# Fitting a minibinder to 4-hydroxybenzoyl-CoA thioesterase

The surface this binder covers on 4-hydroxybenzoyl-CoA thioesterase, an enzyme from Pseudomonadota, has two main parts. One is a helix and its neighbouring loop, rich in aromatic and other nonpolar side chains. The other is a strand that offers backbone groups for hydrogen bonding. The binder has 65 residues arranged in three helices.

Target sequence: MSKHTFTRRHKIHFSECDPAGIVFYPQYFILFNDLTESWIDSLLPEGYQGLILGRRIGMPTVRLDASFTAISRFGDDVDLELDVDHVGNRSMSLELRCVGHDGVLRMAAKQTIVTTSLDTHQAVPIPEDLKAAIERR

Starting binder: SPPMAFVDLIRAVETLRKYPIKENLPLAENARENLERMIANGEASNVVRMFLDYVREAEAALRAQ

Computed backbone of the complex, before any changes:
Amino acid sequence: MSKHTFTRRHKIHFSECDPAGIVFYPQYFILFNDLTESWIDSLLPEGYQGLILGRRIGMPTVRLDASFTAISRFGDDVDLELDVDHVGNRSMSLELRCVGHDGVLRMAAKQTIVTTSLDTHQAVPIPEDLKAAIERR
Amino acid sequence: SPPMAFVDLIRAVETLRKYPIKENLPLAENARENLERMIANGEASNVVRMFLDYVREAEAALRAQ
Repeated sequence: MSKHTFTRRHKIHFSECDPAGIVFYPQYFILFNDLTESWIDSLLPEGYQGLILGRRIGMPTVRLDASFTAISRFGDDVDLELDVDHVGNRSMSLELRCVGHDGVLRMAAKQTIVTTSLDTHQAVPIPEDLKAAIERR
Repeated sequence: SPPMAFVDLIRAVETLRKYPIKENLPLAENARENLERMIANGEASNVVRMFLDYVREAEAALRAQ
């Protein structure tokens, strides 16, 4: 019944906000980065750490477009949502959303990453086990 | 300028907001150069441009101190 590939509940912290108690917009991308790392942790036995440190494969962002549709305030309860839009040979496109528990979309982003060797800095195929795990879900 | 991953650019923007001091001018310069390089390489996404606008304003403010 899950609507989304991966989700996490989050309460907006004071440290994520400007002095008026409104989320400072770059904080959303920190939240989404953490969400993505948690998602990879759920897919691989060695997690995101194993992908980076063991396999030396990064997931750099090559495109990121965002829309900010409503403010989030200190203390708000939100859902951080991740959906896989497309899986290519060496890239994937993600949809990322922050939705209030009132059902209001606060912001959304579309992100494209390219799996990249941290040794050569060139694109490499998405590891077969990672790709299979993504496609199984 | 040393390359920065996108997560490093996010943290640079946050650092420039929280600590708008002249000691962070090199951070602003490096972030700006990385964002400009991304655009030159065809990265035209609006977040890259939003970060670049922010970093340019921060850099200018630090130089004016």

All structures and binding effects here come from computation, not measurement. Each design is compared with its parent, the best design so far, and edited residues always belong to the binder.

## 1. Glu14 to Val

Problem: Glu14, in helix 1, hydrogen-bonds to the target's Gln27. Would editing it to Val hurt the binder's grip?

Solution: No, predicted binding improves greatly, and this design becomes the parent. Val14 rests against Gln27, and binder Ile10 gains contact with target Pro26. A compact nonpolar group probably suits these greasy surroundings better than a charge.

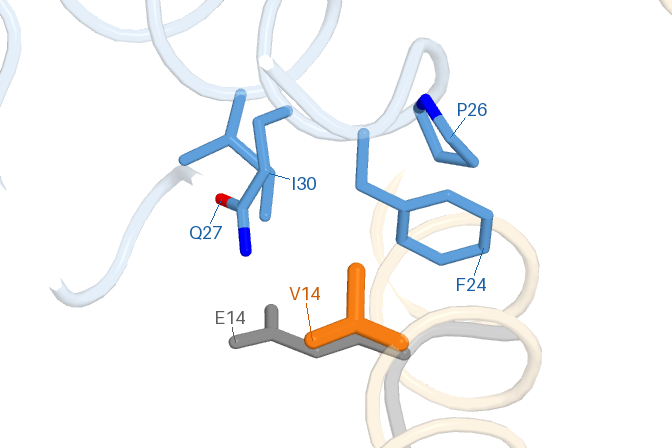
Glu14 to Val is shown near target Phe24, Pro26 and Gln27, with the old side chain gray, the new one orange and target residues blue. Here and below, any dashes link polar atoms that lie close in one sampled model; the text counts only contacts that most of the models share.

## 2. Arg17 to Val, Val47 to Ala, Tyr54 to Trp

Problem: Arg17 and Tyr54 both touch target Phe24. Val47, in helix 3, sits against target Phe29, Leu64, Asp65 and Ala66. Gain, loss or no change from these edits?

Solution: A large predicted loss. Val17 and Trp54 still reach Phe24, but Ala47 loses Asp65 and Ala66. Alanine may leave a gap, though its effect is not isolated.

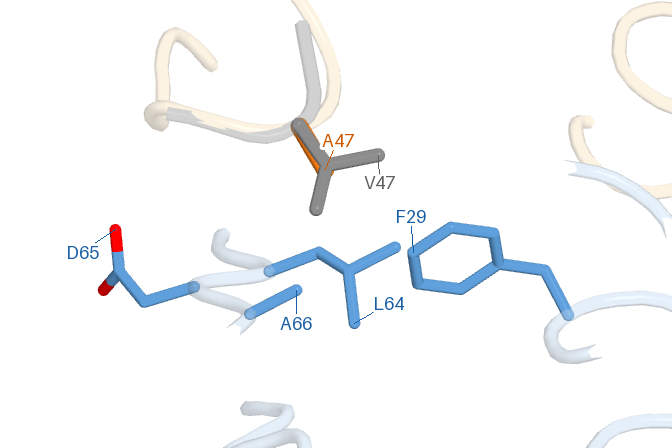
Val47 to Ala is shown with target Phe29, Leu64, Asp65 and Ala66.

## 3. Glu43 to Trp, Ser45 to Trp

Problem: In the loop before helix 3, Glu43 grazes target Val62, while Ser45 touches target Arg63 and hydrogen-bonds to Leu64's backbone. Do two tryptophans strengthen binding?

Solution: No, predicted binding gets weaker. Trp43 finds no steady partner. Trp45 spreads across target Thr61 through Leu64, but the serine's hydrogen bond disappears, as do backbone bonds from binder Asn46 and Val47. The bulk probably pries the binder from the strand.

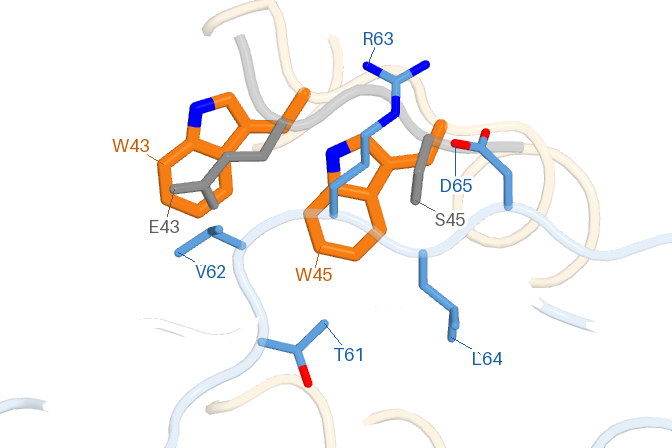
Ser45 to Trp and Glu43 to Trp appear with target Thr61 through Asp65.

## 4. Ser45 to Phe, Val47 to Tyr, Met50 to His

Problem: Ser45 and Val47 hydrogen-bond to the backbone of target Leu64, and Met50 lies against target Tyr25 and Phe68. Would three rings here hurt the grip?

Solution: Yes, the prediction is far worse, with no reliable bound arrangement. Crowding along the strand is plausible, but no single edit can be blamed.

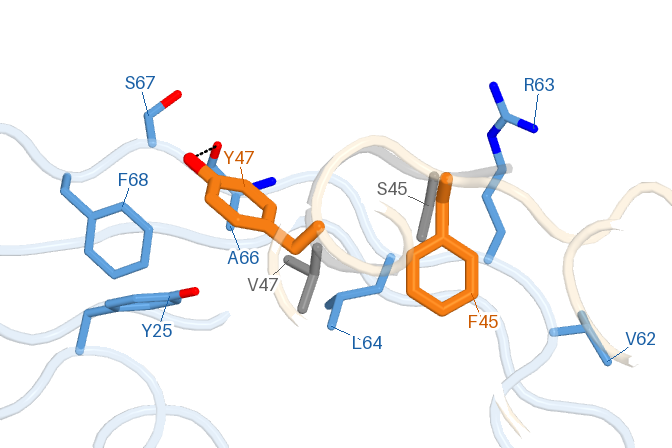
Val47 to Tyr and Ser45 to Phe appear with target Tyr25, Leu64 and Ala66.

## 5. Val13 to Pro, Tyr54 to Phe

Problem: Val13, in helix 1, touches target Phe24 and Pro26. Tyr54, in helix 3, also meets Phe24. Gain, loss or no change?

Solution: A large computed loss. Phe54 keeps Phe24, but Pro13 loses it, and binder Ile10 leaves Pro26. New contacts from binder Pro2, Pro3 and Phe6 suggest that helix 1 shifts, perhaps because proline interrupts its backbone hydrogen bonding.

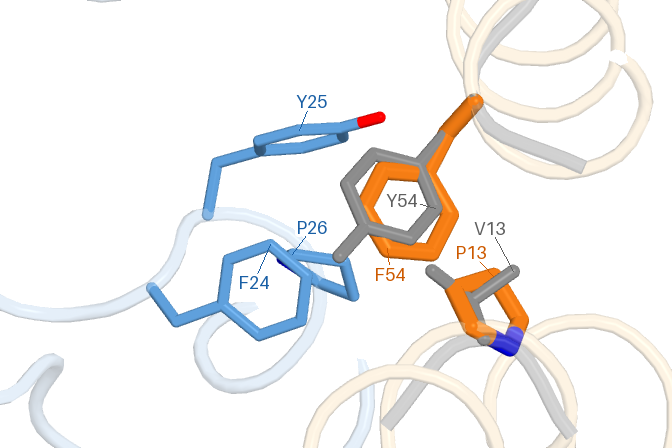
Val13 to Pro and Tyr54 to Phe appear with target Phe24, Tyr25 and Pro26.

## 6. Val7 to Ile, Ile10 to Glu

Problem: In helix 1, Val7 touches target Asn33, and Ile10 covers target Pro26, Phe29 and Ile30. Do these edits strengthen binding?

Solution: No, modelled binding gets much weaker. Ile7 adds contact with Ile30, but Glu10 retains only Phe29. Pressing a charge against this nonpolar patch is the likelier cost.

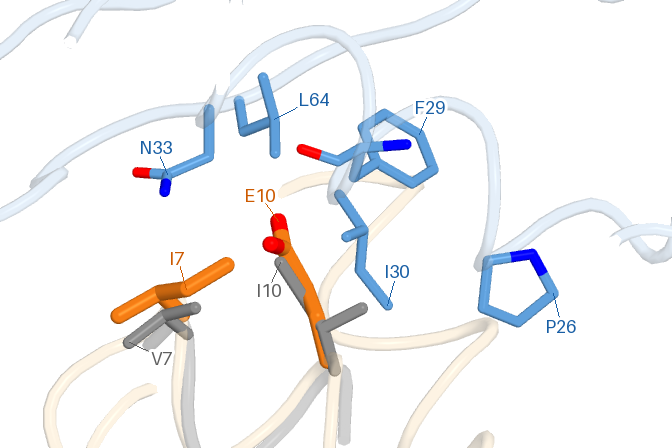
Ile10 to Glu and Val7 to Ile appear with target Pro26, Phe29, Ile30 and Asn33.

## 7. Arg17 to His, Glu43 to Gln

Problem: Arg17 leans on target Phe24, and Glu43 only brushes target Val62. Would this variant hurt the grip?

Solution: No, it is predicted to improve it, and both edits carry forward. His17 keeps Phe24, while Gln43 settles against Val62. Shedding charge beside nonpolar residues may help at either position.

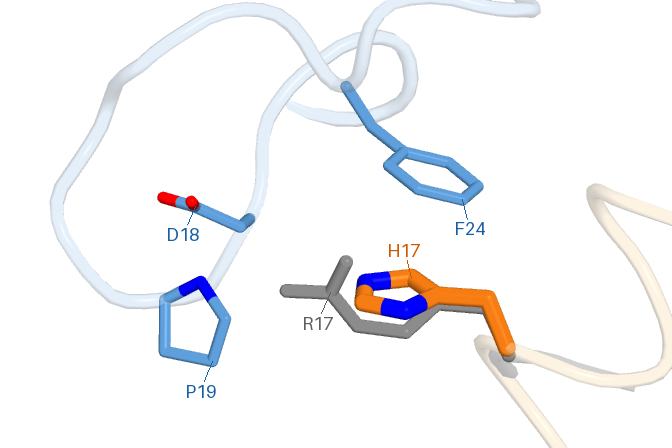
Arg17 to His is shown with target Asp18, Pro19 and Phe24.

## 8. Ile10 to Tyr, Asn46 to Glu, Tyr54 to Phe

Problem: Ile10 meets target Pro26, Phe29 and Ile30. Asn46 hydrogen-bonds to target Asp65 and Ala66, and Tyr54 touches target Phe24. Gain, loss or no change?

Solution: A large predicted loss, and the binder cannot be placed with confidence. Tyr10 may be too bulky, and Glu46 may repel Asp65.

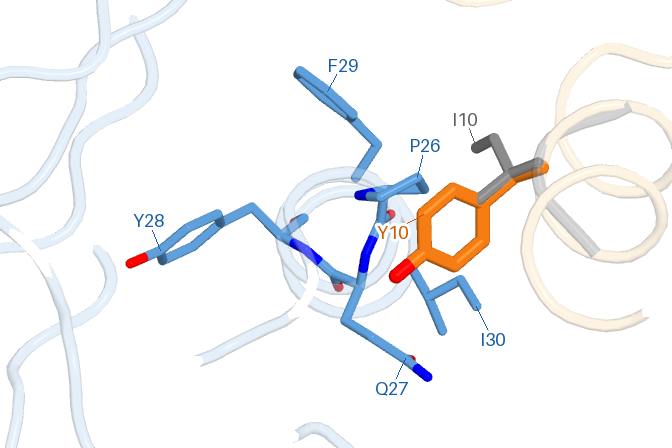
Ile10 to Tyr is laid onto the parent's pose beside target Pro26, Phe29 and Ile30.

## 9. Ile10 to Ser, Ala44 to Asp, Asn46 to Ser

Problem: Ile10 covers that same nonpolar patch, loop residue Ala44 has no lasting target contact, and Asn46 bonds to the strand. Does this trio strengthen binding?

Solution: Yes, predicted binding strengthens, making this the parent. Ser10 touches target Pro26 and Ile30, and binder Val7 and Arg11 now reach Ile30 too. Asp44 stays free, while Ser46 loses the hydrogen bonds and just skims target Ala66. A smaller residue at position 10 may let helix 1 sit closer, though the credit cannot be divided.

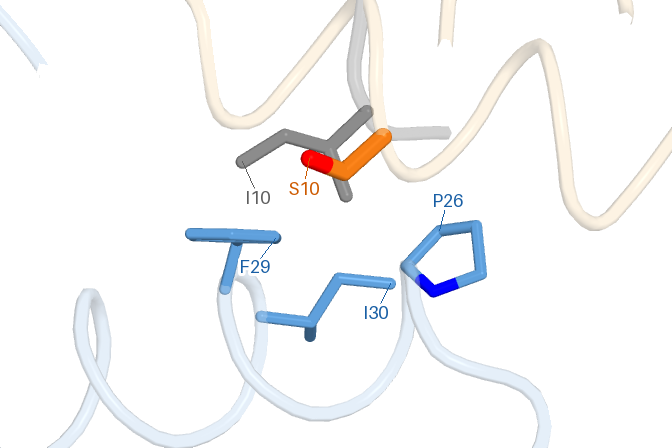
Ile10 to Ser is shown with target Pro26, Phe29 and Ile30.

## 10. Val7 to Trp, Ser10 to Phe, Val13 to Asn

Problem: Val7 touches target Ile30 and Asn33, Ser10 meets target Pro26 and Ile30, and Val13 meets target Phe24 and Pro26. Would these edits hurt the grip?

Solution: Yes, binding is expected to weaken sharply, and no dependable complex emerges. Two large rings could hold helix 1 away, while Asn13 puts a polar group on a greasy surface.

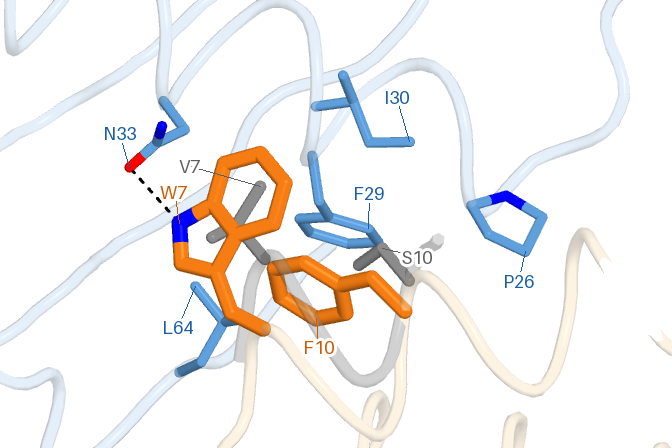
Ser10 to Phe and Val7 to Trp appear with target Pro26, Phe29, Ile30 and Asn33.

## 11. Lys18 to Arg

Problem: Lys18, in helix 1, hydrogen-bonds to the backbone of target Ser15. Gain, loss or no change from Arg?

Solution: Essentially no predicted change, so the parent keeps Lys18. Arg18 makes the same bond, and binder Ser45 picks up target Asp65. Either long, positive side chain seems to serve.

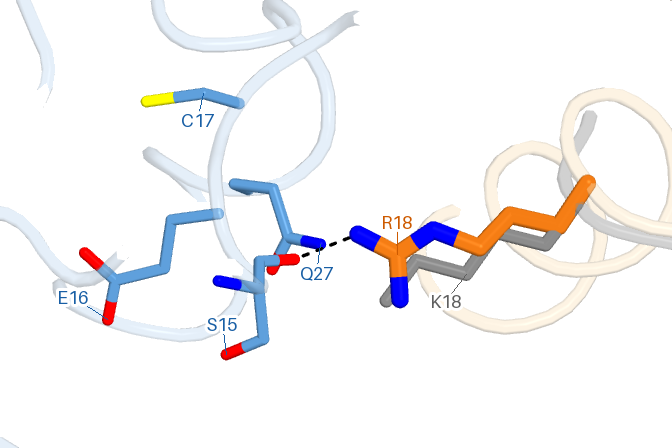
Lys18 to Arg is shown with target Ser15, Glu16 and Cys17.

## 12. Ser10 to Asp, His17 to Val, Tyr54 to Met

Problem: Ser10 sits against target Pro26 and Ile30, while His17 and Tyr54 share target Phe24. Do these edits strengthen binding?

Solution: No, computed binding is far weaker, and the binder's placement is uncertain. Asp10 probably brings charge against nonpolar residues, and removing both rings beside Phe24 may add to the cost.

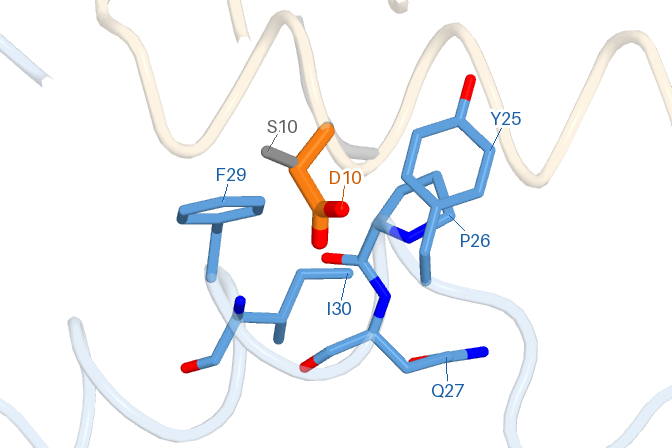
Ser10 to Asp is laid onto the parent's pose near target Pro26, Phe29 and Ile30.

## 13. Phe51 to Tyr

Problem: Phe51, in helix 3, nestles among target Tyr25, Pro26 and Phe29. Would Tyr hurt the grip?

Solution: Yes, predicted binding falls steeply, leaving no convincing pose. The only addition is a hydroxyl, which suggests a snug site with neither room nor a hydrogen-bond partner for it.

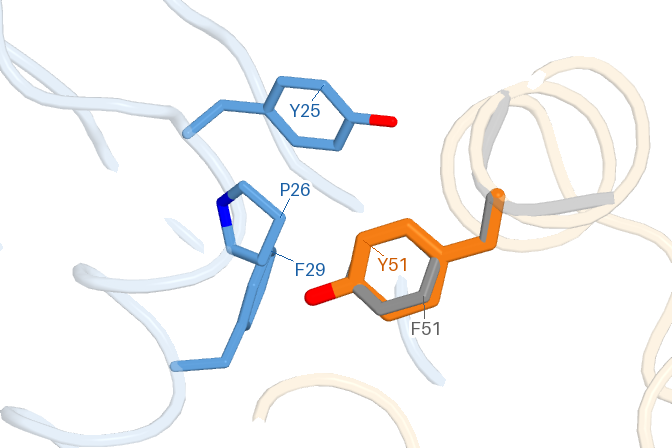
Phe51 to Tyr is laid onto the parent's pose with target Tyr25, Pro26 and Phe29.

## 14. Val14 to Leu, Gln43 to Glu, Ser46 to Glu

Problem: Val14 touches target Phe24 and Gln27. Gln43 now hydrogen-bonds to the backbone of target Thr61 and Val62, and Ser46 skims target Ala66. Gain, loss or no change?

Solution: A large modelled loss. Leu14 adds target Pro26 and Ile30, but binder Val7 loses Ile30, and both glutamates merely graze the strand. Glu43 cannot donate hydrogen bonds as glutamine does, and Glu46 may repel target Asp65, so either could contribute.

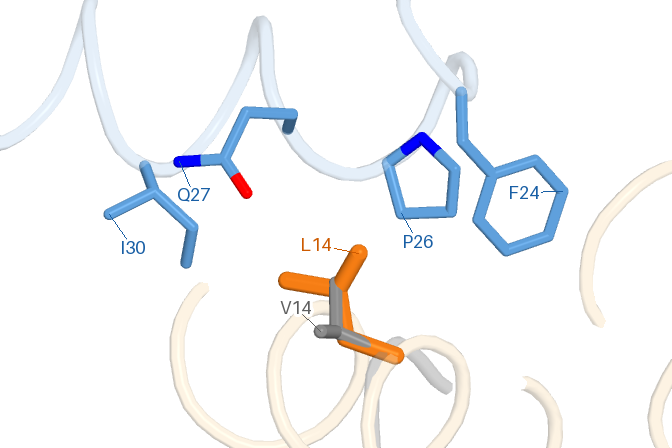
Val14 to Leu is shown with target Phe24, Pro26, Gln27 and Ile30.

## 15. Val13 to Pro, Tyr54 to Phe

Problem: In the current parent, Val13 still touches target Phe24 and Pro26, and Tyr54 still meets Phe24. Does this pair strengthen binding in its new setting?

Solution: No, predicted binding is again much weaker, this time without a trustworthy pose. Proline distorting helix 1 remains the likelier cause, although neither edit is tested alone.

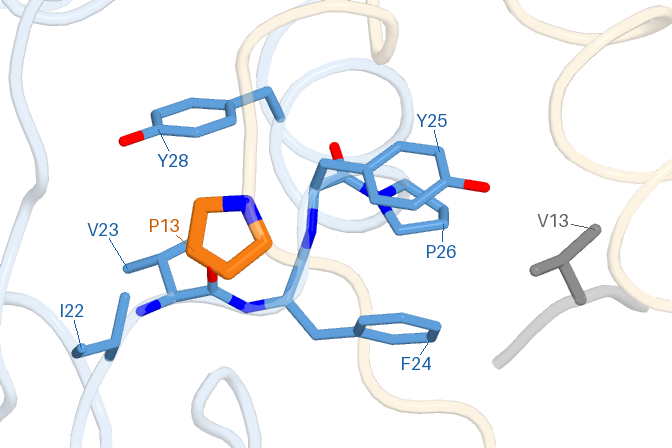
Val13 to Pro is laid onto the parent's pose near target Phe24, Tyr25 and Pro26.

## 16. Val7 to Thr, Phe51 to Trp

Problem: Val7 contacts target Ile30 and Asn33, and Phe51 contacts target Tyr25, Pro26 and Phe29. Would this variant hurt the grip?

Solution: Yes, computed binding weakens greatly. Thr7 loses Ile30 and Trp51 loses Pro26. Binder Ser46 gains a hydrogen bond to target Asp65, but Val14 and Gln43 no longer lie against target Phe24 and Val62, respectively. The larger ring may push the interface out of alignment.

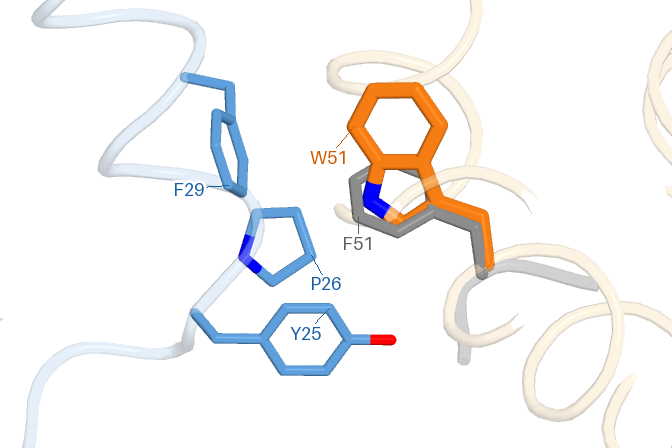
Phe51 to Trp is shown with target Tyr25, Pro26 and Phe29.

## 17. Met38 to Arg, Ser46 to Asn

Problem: Met38, in helix 2, makes no consistent target contact, and Ser46 only brushes target Ala66. Gain, loss or no change?

Solution: A predicted gain, and both edits join the parent. Arg38 hydrogen-bonds to the backbone of target Thr61. The restored Asn46 bonds to Ala66's backbone and, through its own backbone, to target Asp65. Both plausibly fasten the binder along the strand.

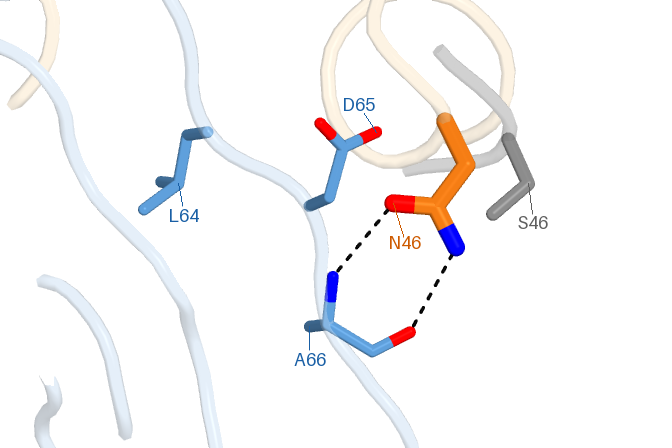
Ser46 to Asn is shown with target Leu64, Asp65 and Ala66.

## 18. Val14 to Asn, Val47 to Ile

Problem: Val14 touches target Phe24, Pro26 and Gln27. Val47 meets target Phe29 and Leu64 through Ala66, sharing a backbone hydrogen bond with Leu64. Do these edits strengthen binding?

Solution: No, binding is expected to weaken. Asn14 trades its packing for a hydrogen bond to Gln27. Ile47 reaches target Phe68 but loses Asp65 and the backbone bond. Either the added polarity or the added bulk could be responsible.

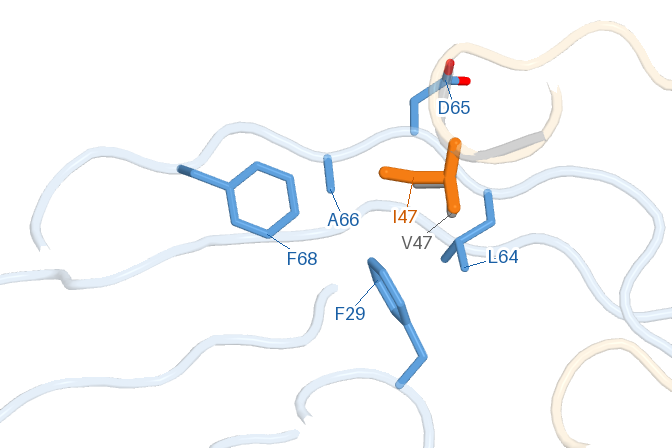
Val47 to Ile is shown with target Phe29, Leu64, Ala66 and Phe68.

## 19. Phe6 to Lys

Problem: Phe6, early in helix 1, bridges target Phe29, Thr61 and Leu64. Would Lys hurt the grip?

Solution: Yes, predicted binding drops sharply, with no reliable placement. A flexible, charged chain probably cannot replace the ring's nonpolar packing between the target's helix and strand.

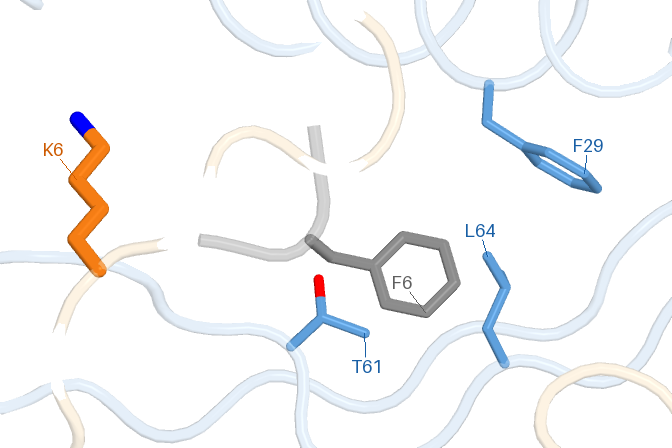
Phe6 to Lys is laid onto the parent's pose with target Phe29, Thr61 and Leu64.

## What this target wants

Design 17 is the best overall, with a confidently modelled interface and far better predicted binding than the start. It carries Glu14 to Val, Arg17 to His, Glu43 to Gln, Ile10 to Ser, Ala44 to Asp and Met38 to Arg.

Final binder: SPPMAFVDLSRAVVTLHKYPIKENLPLAENARENLERRIANGQDSNVVRMFLDYVREAEAALRAQ

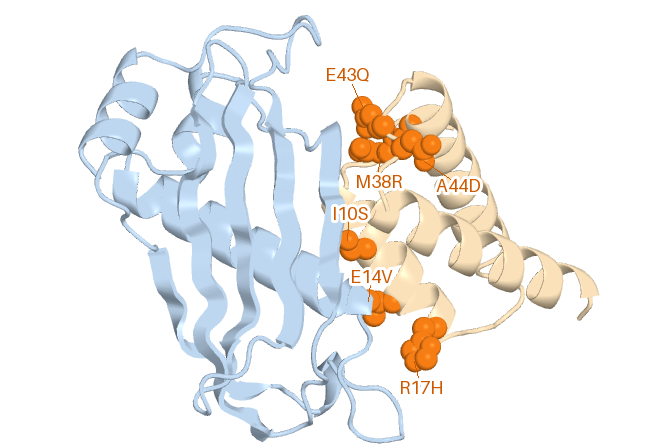
The final complex shows the target in pale blue and the binder in pale orange, with side chains that differ from the start as orange spheres.

Over the target's Phe24, Tyr25, Pro26, Phe29 and Ile30, the predictions favor a close, mostly nonpolar fit. The binder supplies phenylalanines at 6 and 51, compact valines at 7, 13 and 14, a small uncharged residue at 10, methionine at 50, and rings at 17 and 54. Single edits give the clearest support for Phe6, Val14 and Phe51.

Along the target's Thr61 through Ala66, the predictions favor hydrogen bonds to the backbone. These come from binder Arg38, Ser45, Asn46 and the backbone of Val47, with neutral Gln43 alongside.

The predictions disfavor charge at binder positions 6 and 14, and even an extra hydroxyl at 51. Less directly, the combined edits argue against acids or large rings at 10, proline at 13, glutamate at 43 or 46, and added bulk at 45 or 47. Touching more of this target is not enough when it costs the binder its hydrogen bonds to the strand.